# Side-chain replacements in a nanobody against a PadR family regulator

The target was a PadR family transcriptional regulator from Gemmatimonadota, possibly a single domain of it.

Target sequence: MKPHWFFILLSVSAAPRYGTAIQDDVRELSGGGVRLWPATLYGSIEQLVEQGWLEEVAEDKRPRGISGPERFYRATRAGRLALEREAARLDSLARVARTRLAVGGA

Starting nanobody, numbered sequentially along the chain: EVQLVESGGGLVQPGGSLRLSCAASGFTFSDYSMAWFRQAPGKEREFVAESFGRRRAYYGASVVGRFTMSRDDSKNTVYLQMNSLRAEDTAVYYCAAYEIESPFVSDIYWGQGTLVTVSS

This is the structural model for those sequences.
Amino acid sequence: MKPHWFFILLSVSAAPRYGTAIQDDVRELSGGGVRLWPATLYGSIEQLVEQGWLEEVAEDKRPRGISGPERFYRATRAGRLALEREAARLDSLARVARTRLAVGGA
Amino acid sequence: EVQLVESGGGLVQPGGSLRLSCAASGFTFSDYSMAWFRQAPGKEREFVAESFGRRRAYYGASVVGRFTMSRDDSKNTVYLQMNSLRAEDTAVYYCAAYEIESPFVSDIYWGQGTLVTVSS
């Protein structure tokens, strides 16, 4: 999975998000190492929708208390499964790295 | 070898217009997102506009409706047309380039900046 796709899916995993909220979440979740300005953000969203991992939320199902012209996105079932698989892969890699960096013996 | 050279900055009165240019070299222009940022004294760098391919440009909320970004791939150049300028638009304006598929902050190319001063 592309790193920025991981962060986008993670951003929308708790609740549907609109574009600028996804931008802010990705910046925070990546510790400032990944920034998605609008062309890159919406290009990535289009790719994730074509992949079947992300979908636009219908107008009548938008989060309560949020109004305006913003389009909201959420992970599909396939997108949530892809996120879970990637999280497991990253956890496994992190365990290998810690084992190899641990100085042997004591 | 990646180079971004801004030009067109200067002093302009409130309500005036100015056009910035950024000439790019050293990369495949069509694979990159091109952007304008600005930094006012004592403030953090602020997103102004971004363009990729033939898609419409995106603008920061403070400049939407007043600024227009355009892109000429045949000349490897982007432009920022700034209309209805205000004192708060005073800043150093930076051209930036980054690959769509590599959105890491460490991979951003920056120009040297061009100063825009809006003063009566």
């Amino acid at each position: 999975m592309k790193p920025h796709w991981f962060f986008i899916l993670l951003s929308v995993s708790a609740a549907p998000r609109y574009g600028t909220a996804i931008q802010d979440d990705v910046r925070e979740l990546s510790g400032g190492g990944v920034r998605l300005w609008p062309a890159t953000l919406y290009g990535s969203i289009e790719q994730l929708v074509e992949q079947g991992w992300l979908e636009e939320v219908a107008e009548d199902k938008r989060p309560r208390g949020i109004s305006g012209p913003e389009r909201f996105y959420r992970a599909t079932r396939a997108g949530r499964l892809a996120l879970e698989r990637e999280a497991a892969r990253l956890d496994s890699l992190a365990r290998v790295a810690r084992t190899r960096l641990a100085v042997g013996g004591a | 070898e990646v180079q971004l050279v801004e030009s067109g900055g200067g002093l302009v009165q409130p309500g005036g217009s100015l056009r910035l240019s950024c000439a790019a070299s050293g990369f495949t222009f069509s694979d990159y997102s091109m952007a304008w940022f600005r930094q006012a004294p004592g403030k953090e760098r602020e997103f102004v506009a971004e363009s990729f391919g033939r898609r419409r440009a995106y603008y920061g909320a403070s400049v939407v409706g007043r600024f227009t970004m355009s892109r000429d791939d045949s000349k490897n150049t982007v432009y920022l047309q700034m209309n209805s300028l205000r004192a708060e638009d005073t800043a150093v304006y930076y051209c930036a380039a980054y690959e769509i598929e590599s959105p890491f902050v460490s991979d951003i190319y920056w120009g040297q900046g061009t100063l825009v001063t809006v003063s009566s």

Every structure and outcome here was a computational prediction, and none was measured in a lab.

## Round 1

Serine in place of Glu50, with tryptophan in place of Tyr98, gave a much looser predicted binder than the starting design, which remained the incumbent.

In CDR2, Glu50 had rested against the target's Trp37 and Ala39 and hydrogen-bonded to the Ala39 backbone. Tyr98 in CDR3 had also leaned on Trp37. The variant could not be placed reliably, so its contacts were unknown. Serine may have been too short for the hydrogen bond, or tryptophan too bulky for its site.

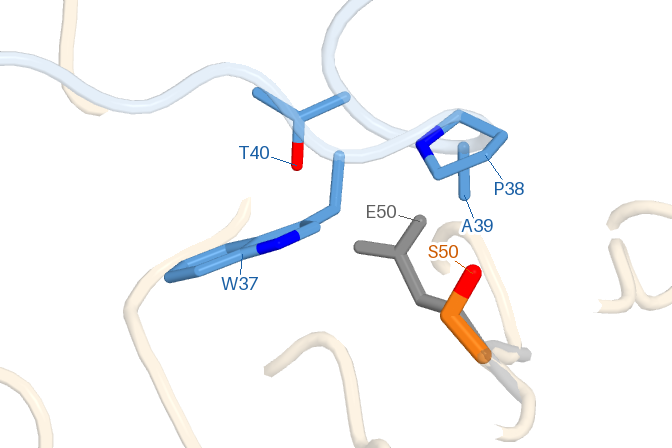
Serine in place of Glu50 near target Trp37, Pro38, Ala39 and Thr40, overlaid on the earlier pose, with the old side chain gray, the new one orange and target residues blue. Throughout, dashed lines are the polar contacts of just the one model drawn; some don't hold up in repeat predictions, and the text doesn't count them.

## Round 2

The outcome of arginine in place of Gly53, glycine in place of Ser102, and tyrosine in place of both Phe104 and Ser106 was a predicted loss of binding.

Of these binder residues, only Phe104 in CDR3 had touched the target consistently, at Pro3 and Val34. Tyrosine's hydroxyl might have suited that nonpolar patch poorly, but no dependable pose emerged to check this.

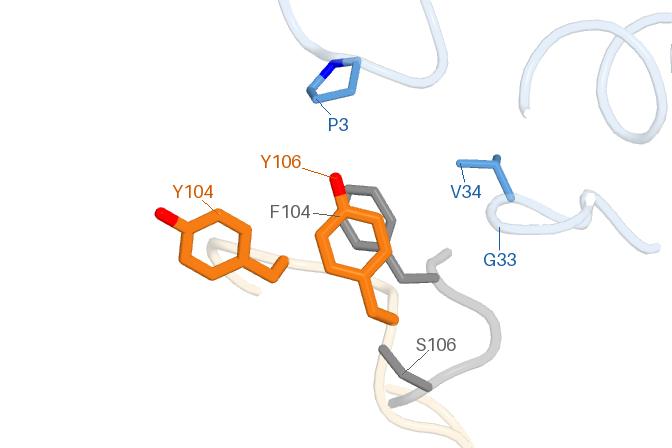
Tyrosine in place of Phe104 and Ser106, overlaid on the earlier pose, with target Pro3, Gly33 and Val34.

## Round 3

With arginine in place of Gly53 and glycine in place of Phe104, the modelled interface was plausibly far less stable.

Again the pose was uncertain. Gly53 in CDR2 had no lasting contact to lose, whereas glycine at 104 removed the whole ring that had covered the target's Pro3 and Val34. That lost hydrophobic surface seemed the likelier cause.

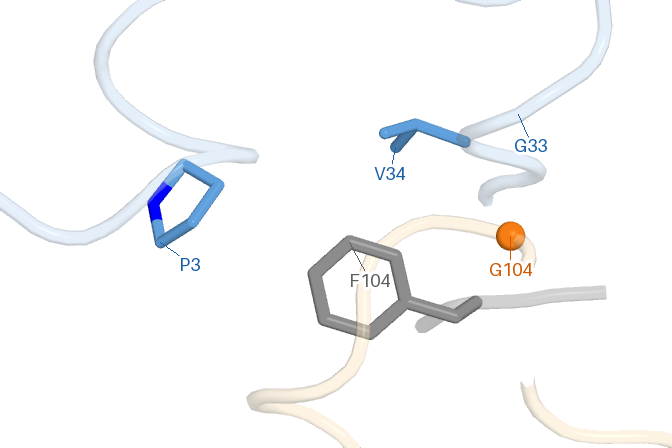
Glycine in place of Phe104, with target Pro3, Gly33 and Val34.

## Round 4

Lysine in place of Glu50, plus methionine in place of Pro103, underperformed the incumbent by a wide margin in the prediction.

The variant had no trustworthy placement. Lysine reversed the charge at binder position 50 and could not accept a backbone hydrogen bond as glutamate could. Pro103 in CDR3 had nestled against the target's His4, Leu36 and Thr40 while its backbone bonded to that of Arg35, and a long methionine may have crowded that spot.

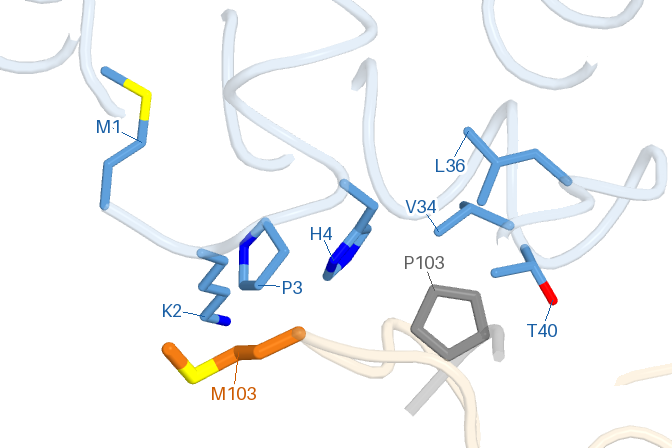
Methionine in place of Pro103, overlaid on the earlier pose, with target residues including His4, Val34, Leu36 and Thr40.

## Round 5

For arginine in place of both Tyr58 and Tyr98, tyrosine in place of Pro103 and leucine in place of Val105, binding was expected to fall.

Tyr58 in CDR2 had lain against the target's Pro38, Ala39 and Tyr42. Val105 in CDR3 had contacted Gly33 and Arg35, with a backbone hydrogen bond to Gly33. The replacements swapped contacting rings for charged chains and added bulk beside the target's loop. Without a credible pose, their effects could not be separated.

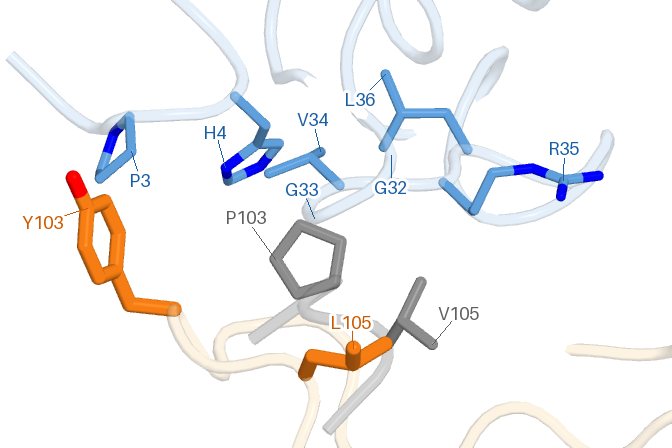
Tyrosine in place of Pro103 and leucine in place of Val105, overlaid on the earlier pose, with target Pro3, His4 and Gly32 through Leu36.

## Round 6

Alanine in place of Glu50 and tyrosine in place of Ile108 made a far weaker predicted binder.

No clear docking was found. Alanine had no side-chain group to bond with the target's Ala39 backbone, and tyrosine put a larger ring where Ile108 in CDR3 had fitted against Trp37. Every variant lacking Glu50 had so far fared badly, though always with another replacement present.

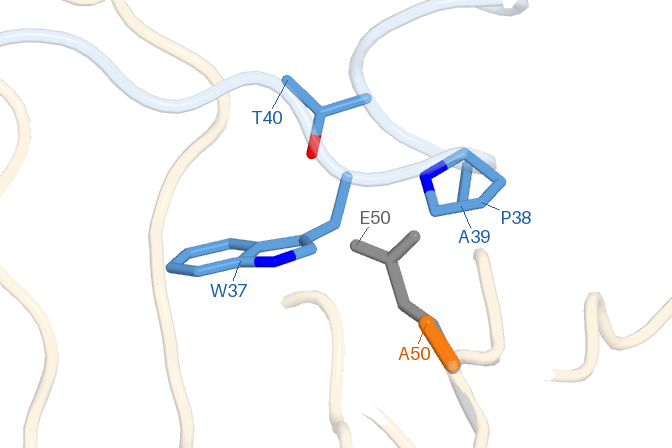
Alanine in place of Glu50, overlaid on the earlier pose, with target Trp37, Pro38, Ala39 and Thr40.

## Round 7

The result of alanine in place of Ser33 and glycine in place of Ser106 was a drop in computed binding.

Ser33 in CDR1 had only grazed the target's Ala39 and Thr40, and Ser106 in CDR3 had made no regular contact. The variant's pose was unresolved, and those sparse contacts did not explain the result.

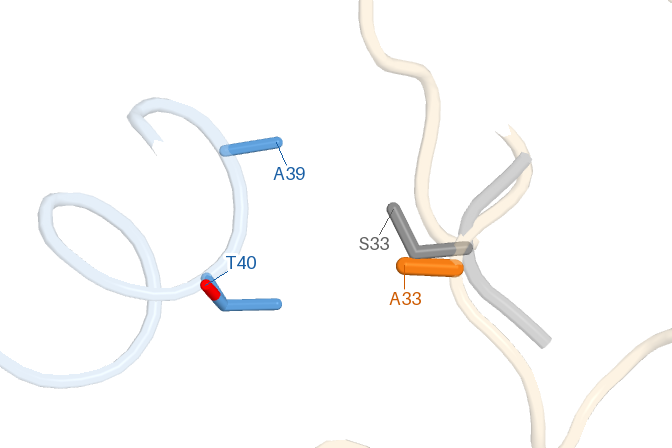
Alanine in place of Ser33, with target Ala39 and Thr40.

## Round 8

After tyrosine in place of Phe52 and lysine in place of Ala57, the predicted interface was plausibly more stable, and this variant became the incumbent.

Both sites were in CDR2. Phe52 had merely brushed the target's Ala39, while tyrosine settled against it. Lys57, like the alanine before it, found no consistent partner.

Elsewhere, binder Glu44 gained a salt bridge to target Arg27, and binder Ile100 gained a backbone hydrogen bond to Thr40. The salt bridge from binder Arg55 to Glu46 disappeared, as did the packing of Glu50 on Trp37 and Val105 on Gly33. A closer fit at Ala39 may have helped, but tyrosine was not tested alone.

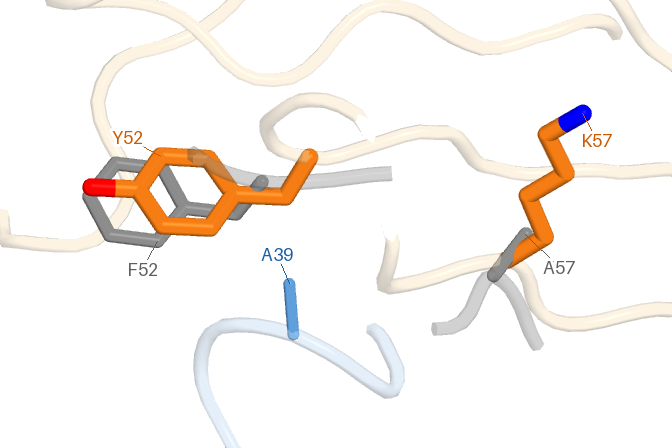
Tyrosine in place of Phe52 and lysine in place of Ala57, with target Ala39.

## Round 9

Set against the new incumbent, leucine in place of Ser33 with lysine in place of Ile108 was predicted to do far worse.

Ser33 had lightly touched the target's Ala39, and Ile108 by now only skimmed Trp37. Leucine may have needed too much room, or lysine's charge may have been unwelcome there. With the pose undetermined, both remained guesses.

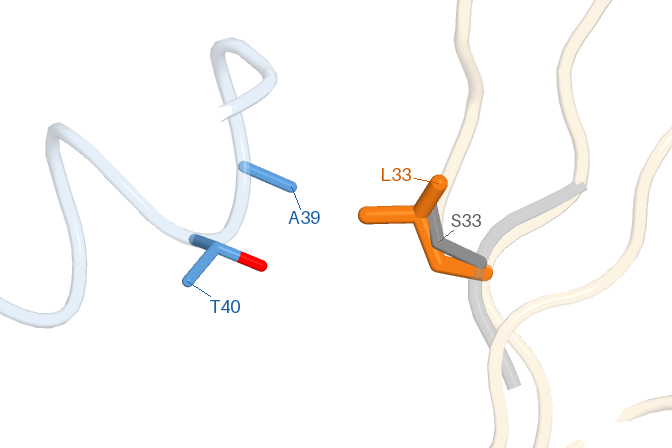
Leucine in place of Ser33, overlaid on the earlier pose, with target Ala39 and Thr40.

## Round 10

For aspartate in place of Glu99 and glycine in place of Pro103, binding was expected to rise, and both were carried forward.

Within CDR3, Asp99 made slight contact with the target's Thr40, where glutamate had made nothing steady. Gly103 gave up proline's packing against His4 and Val34 but kept the backbone hydrogen bond to Arg35. Binder Val105 regained its packing on Gly33, while Tyr58 lost its hold on Tyr42.

This suggested that the backbone mattered more than the side chain at 103. Glycine may have let CDR3 relax against the target's loop, though aspartate could also have contributed.

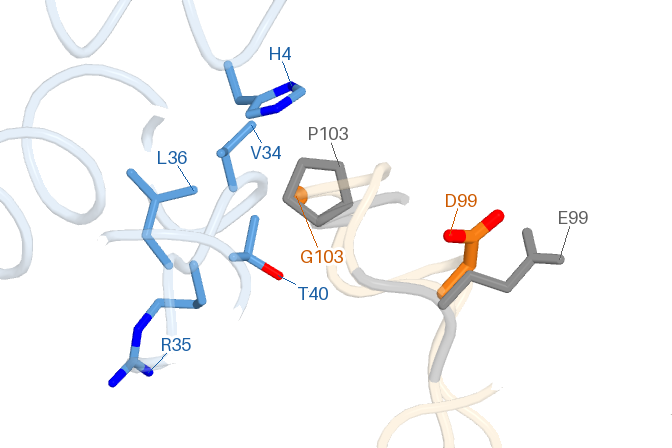
Glycine in place of Pro103 and aspartate in place of Glu99, with target His4, Val34, Arg35, Leu36 and Thr40.

## Round 11

Aspartate in place of Glu101, arginine in place of Ser102, serine in place of Gly103 and methionine in place of Phe104 produced a much looser binder in the model.

The pose shifted. Asp101 kept the salt bridge to the target's Lys2, but Arg102 lost serine's faint contact with Thr40. Ser103 only brushed Pro3 and lacked the backbone bond to Arg35, and Met104 lay against Pro3 and Phe7, leaving Val34.

Binder Ser33 and Ala35 now packed against Trp37, and Ser33 hydrogen-bonded to Thr40. Framework Phe47 left Trp37, however, and Ile100 lost its bond to Thr40. The new contacts apparently could not make up for loosening CDR3 from the target's loop.

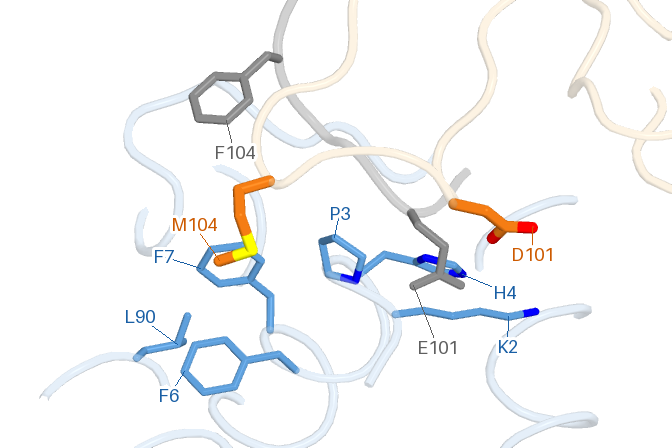
Methionine in place of Phe104 and aspartate in place of Glu101, with the old binder overlaid on the new pose and target residues including Lys2, Pro3 and Phe7.

## Round 12

The outcome of threonine in place of Ser33, glutamine in place of Glu50, valine in place of Tyr58 and isoleucine in place of Val105 was a large predicted loss of binding.

The complex could not be modelled with confidence. Glutamine removed the charge from the residue bonded to the target's Ala39 backbone, and valine removed the ring over Pro38 and Ala39. Threonine and isoleucine added bulk near Ala39 and near Gly33 and Arg35, respectively. Any of these might have contributed.

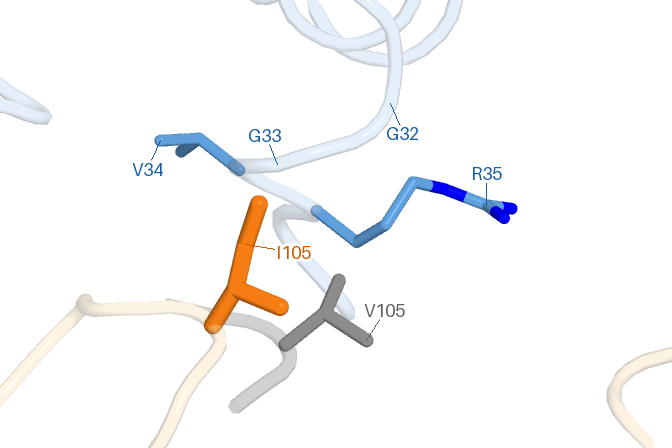
Isoleucine in place of Val105, overlaid on the earlier pose, with target Gly32, Gly33, Val34 and Arg35.

## Round 13

With glutamate in place of Tyr58 and proline in place of Glu101, the computed interface was plausibly much less stable.

Glu58 still reached the target's Pro38 and Ala39, but brought a charge to nonpolar side chains. Pro101 lost the salt bridge to Lys2 and only grazed Pro3 and His4.

Binder Ser33 and Glu50 gained hydrogen bonds to Thr40, and Glu50 regained Trp37, while Ile100 lost its bond to Thr40 and Phe104 slipped off Pro3. A weaker grip on the target's N-terminus and the charge at 58 were both reasonable explanations.

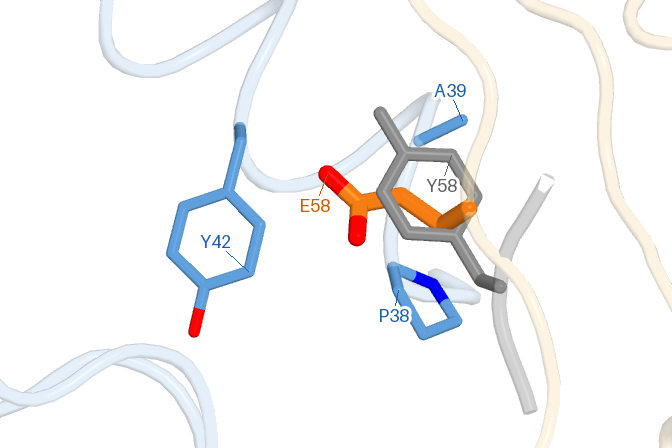
Glutamate in place of Tyr58, with target Pro38, Ala39 and Tyr42.

## Round 14

Aspartate in place of Tyr98, isoleucine in place of Gly103, serine in place of Phe104 and alanine in place of Val105 fell far short of the incumbent in predicted binding.

Asp98 still met the target's Trp37, but Ile103 and Ser104 held no steady contact, and Ala105 scarcely reached Gly33. The backbone bonds to Arg35 and Gly33 were gone. The pose moved, with the same gains at binder Ser33 and Ala35 and losses at Phe47 and Ile100 as in round 11. This again pointed to the CDR3 tip as an anchor.

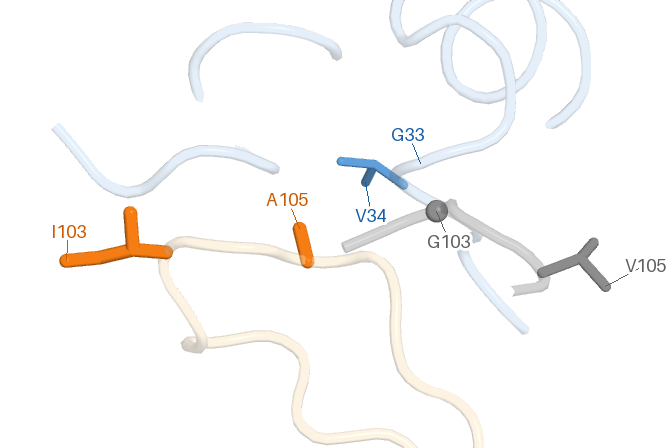
Isoleucine in place of Gly103 and alanine in place of Val105, with the old binder overlaid on the new pose and target Gly33 and Val34.

## Round 15

For phenylalanine in place of Tyr52 and glycine in place of Ile100, the model expected binding to fall.

Tyr52 and Ile100 had both pressed against the target's Ala39, and Ile100's backbone had bonded to Thr40. Phe52 only skimmed Ala39, as it had originally, and Gly100 only skimmed Thr40. Binder Glu50 recovered Trp37 and Tyr58 recovered Tyr42, but this seemingly did not offset the thinner cover on the helix.

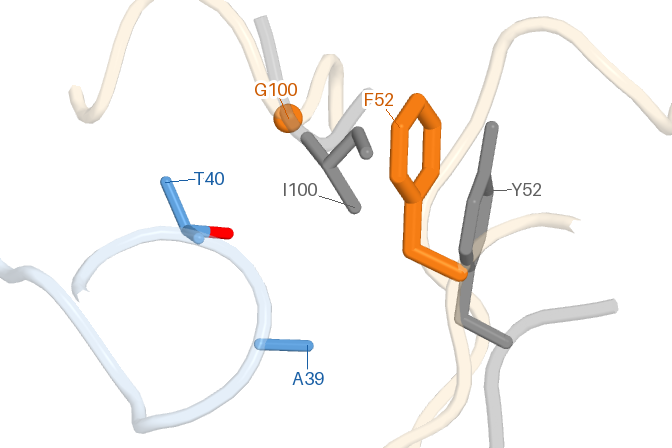
Glycine in place of Ile100 and phenylalanine in place of Tyr52, with target Ala39 and Thr40.

## Round 16

Arginine in place of both Ser30 and Gly53, alanine in place of Ser33 and tryptophan in place of Phe104 gave a tighter predicted binder, which took over as incumbent.

Trp104 kept the target's Pro3 and Val34 and extended to Gly33, as suited a broader ring. Neither arginine engaged the target consistently, and Ala33, like serine, just brushed Ala39. Binder Arg55 regained its salt bridge to Glu46, Glu50 picked up Pro38, and Tyr58 traded Ala39 for Tyr42. Ile100 lost its backbone bond to Thr40.

Tryptophan offered the most direct explanation, though it was not isolated. Arg53 and Ala33 had each appeared in losing variants, so neither was evidently harmful in every setting.

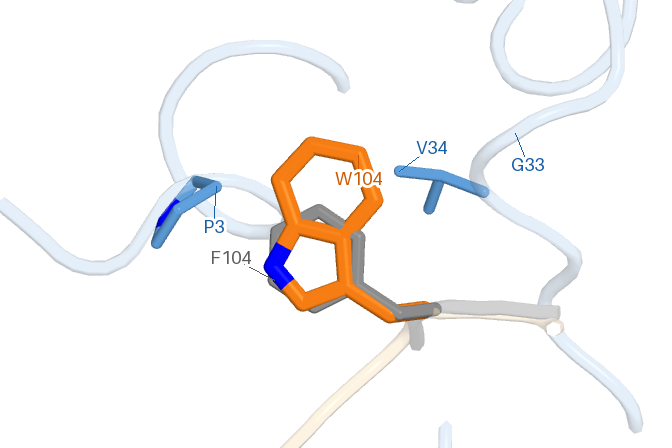
Tryptophan in place of Phe104, with target Pro3, Gly33 and Val34.

## Round 17

Histidine in place of Arg55 and threonine in place of Ser102 brought no real change in predicted binding, and the incumbent stayed.

Shorter and usually uncharged, His55 in CDR2 lost the salt bridge to the target's Glu46. Thr102 touched His4 and Thr40 as lightly as serine had. The bridge therefore looked dispensable, consistent with its disappearance during the gain in round 8.

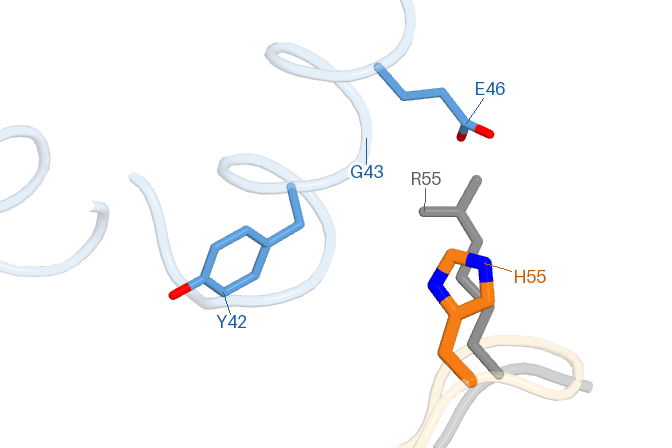
Histidine in place of Arg55, with target Tyr42, Gly43 and Glu46.

## The overall best design

The round 16 design was the best, carrying Arg30, Ala33, Tyr52, Arg53, Lys57, Asp99, Gly103 and Trp104. Its predicted binding was far better than the starting design's, with moderate confidence in the modelled interface.

Final sequence: EVQLVESGGGLVQPGGSLRLSCAASGFTFRDYAMAWFRQAPGKEREFVAESYRRRRKYYGASVVGRFTMSRDDSKNTVYLQMNSLRAEDTAVYYCAAYDIESGWVSDIYWGQGTLVTVSS

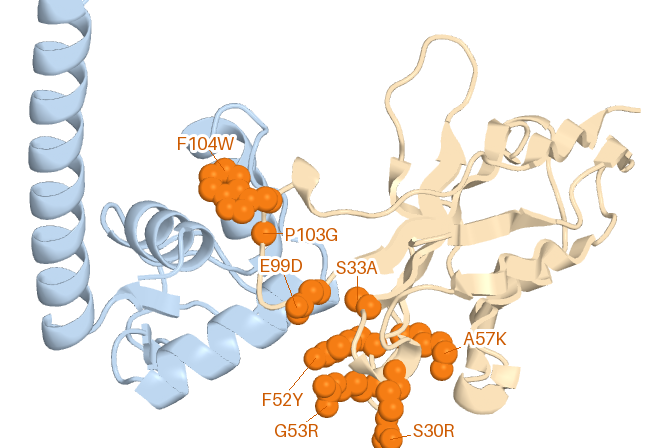
The whole final complex, with the target pale blue, the binder pale orange and the side chains that differ from the start as orange spheres.

## What this target wanted from a binder

Replacements always came in groups, so the preferences at individual positions were inferences.

Along the target's Gly33 to Arg35 loop, the predictions favored backbone hydrogen bonds from binder Gly103 and Val105, with a large, mostly nonpolar ring at 104, tryptophan in the best design, covering Pro3, Gly33 and Val34. The target's Trp37 was surrounded by hydrophobic binder side chains: framework Phe37 and Phe47, plus Tyr98 and Ile108.

On the helix beginning at target Pro38, the predictions favored Glu50 bonding to the Ala39 backbone, tyrosines at 52 and 58, and Ile100 against Ala39 and Thr40. An acidic residue at 101 suited the target's Lys2, and Glu101 also hydrogen-bonded to Gln47. Binder Arg55 appeared optional.

The predictions argued against replacing Glu50, putting anything but glycine or proline at 103, removing the ring at 104, enlarging position 33, or placing charges at 58, 98 or 108.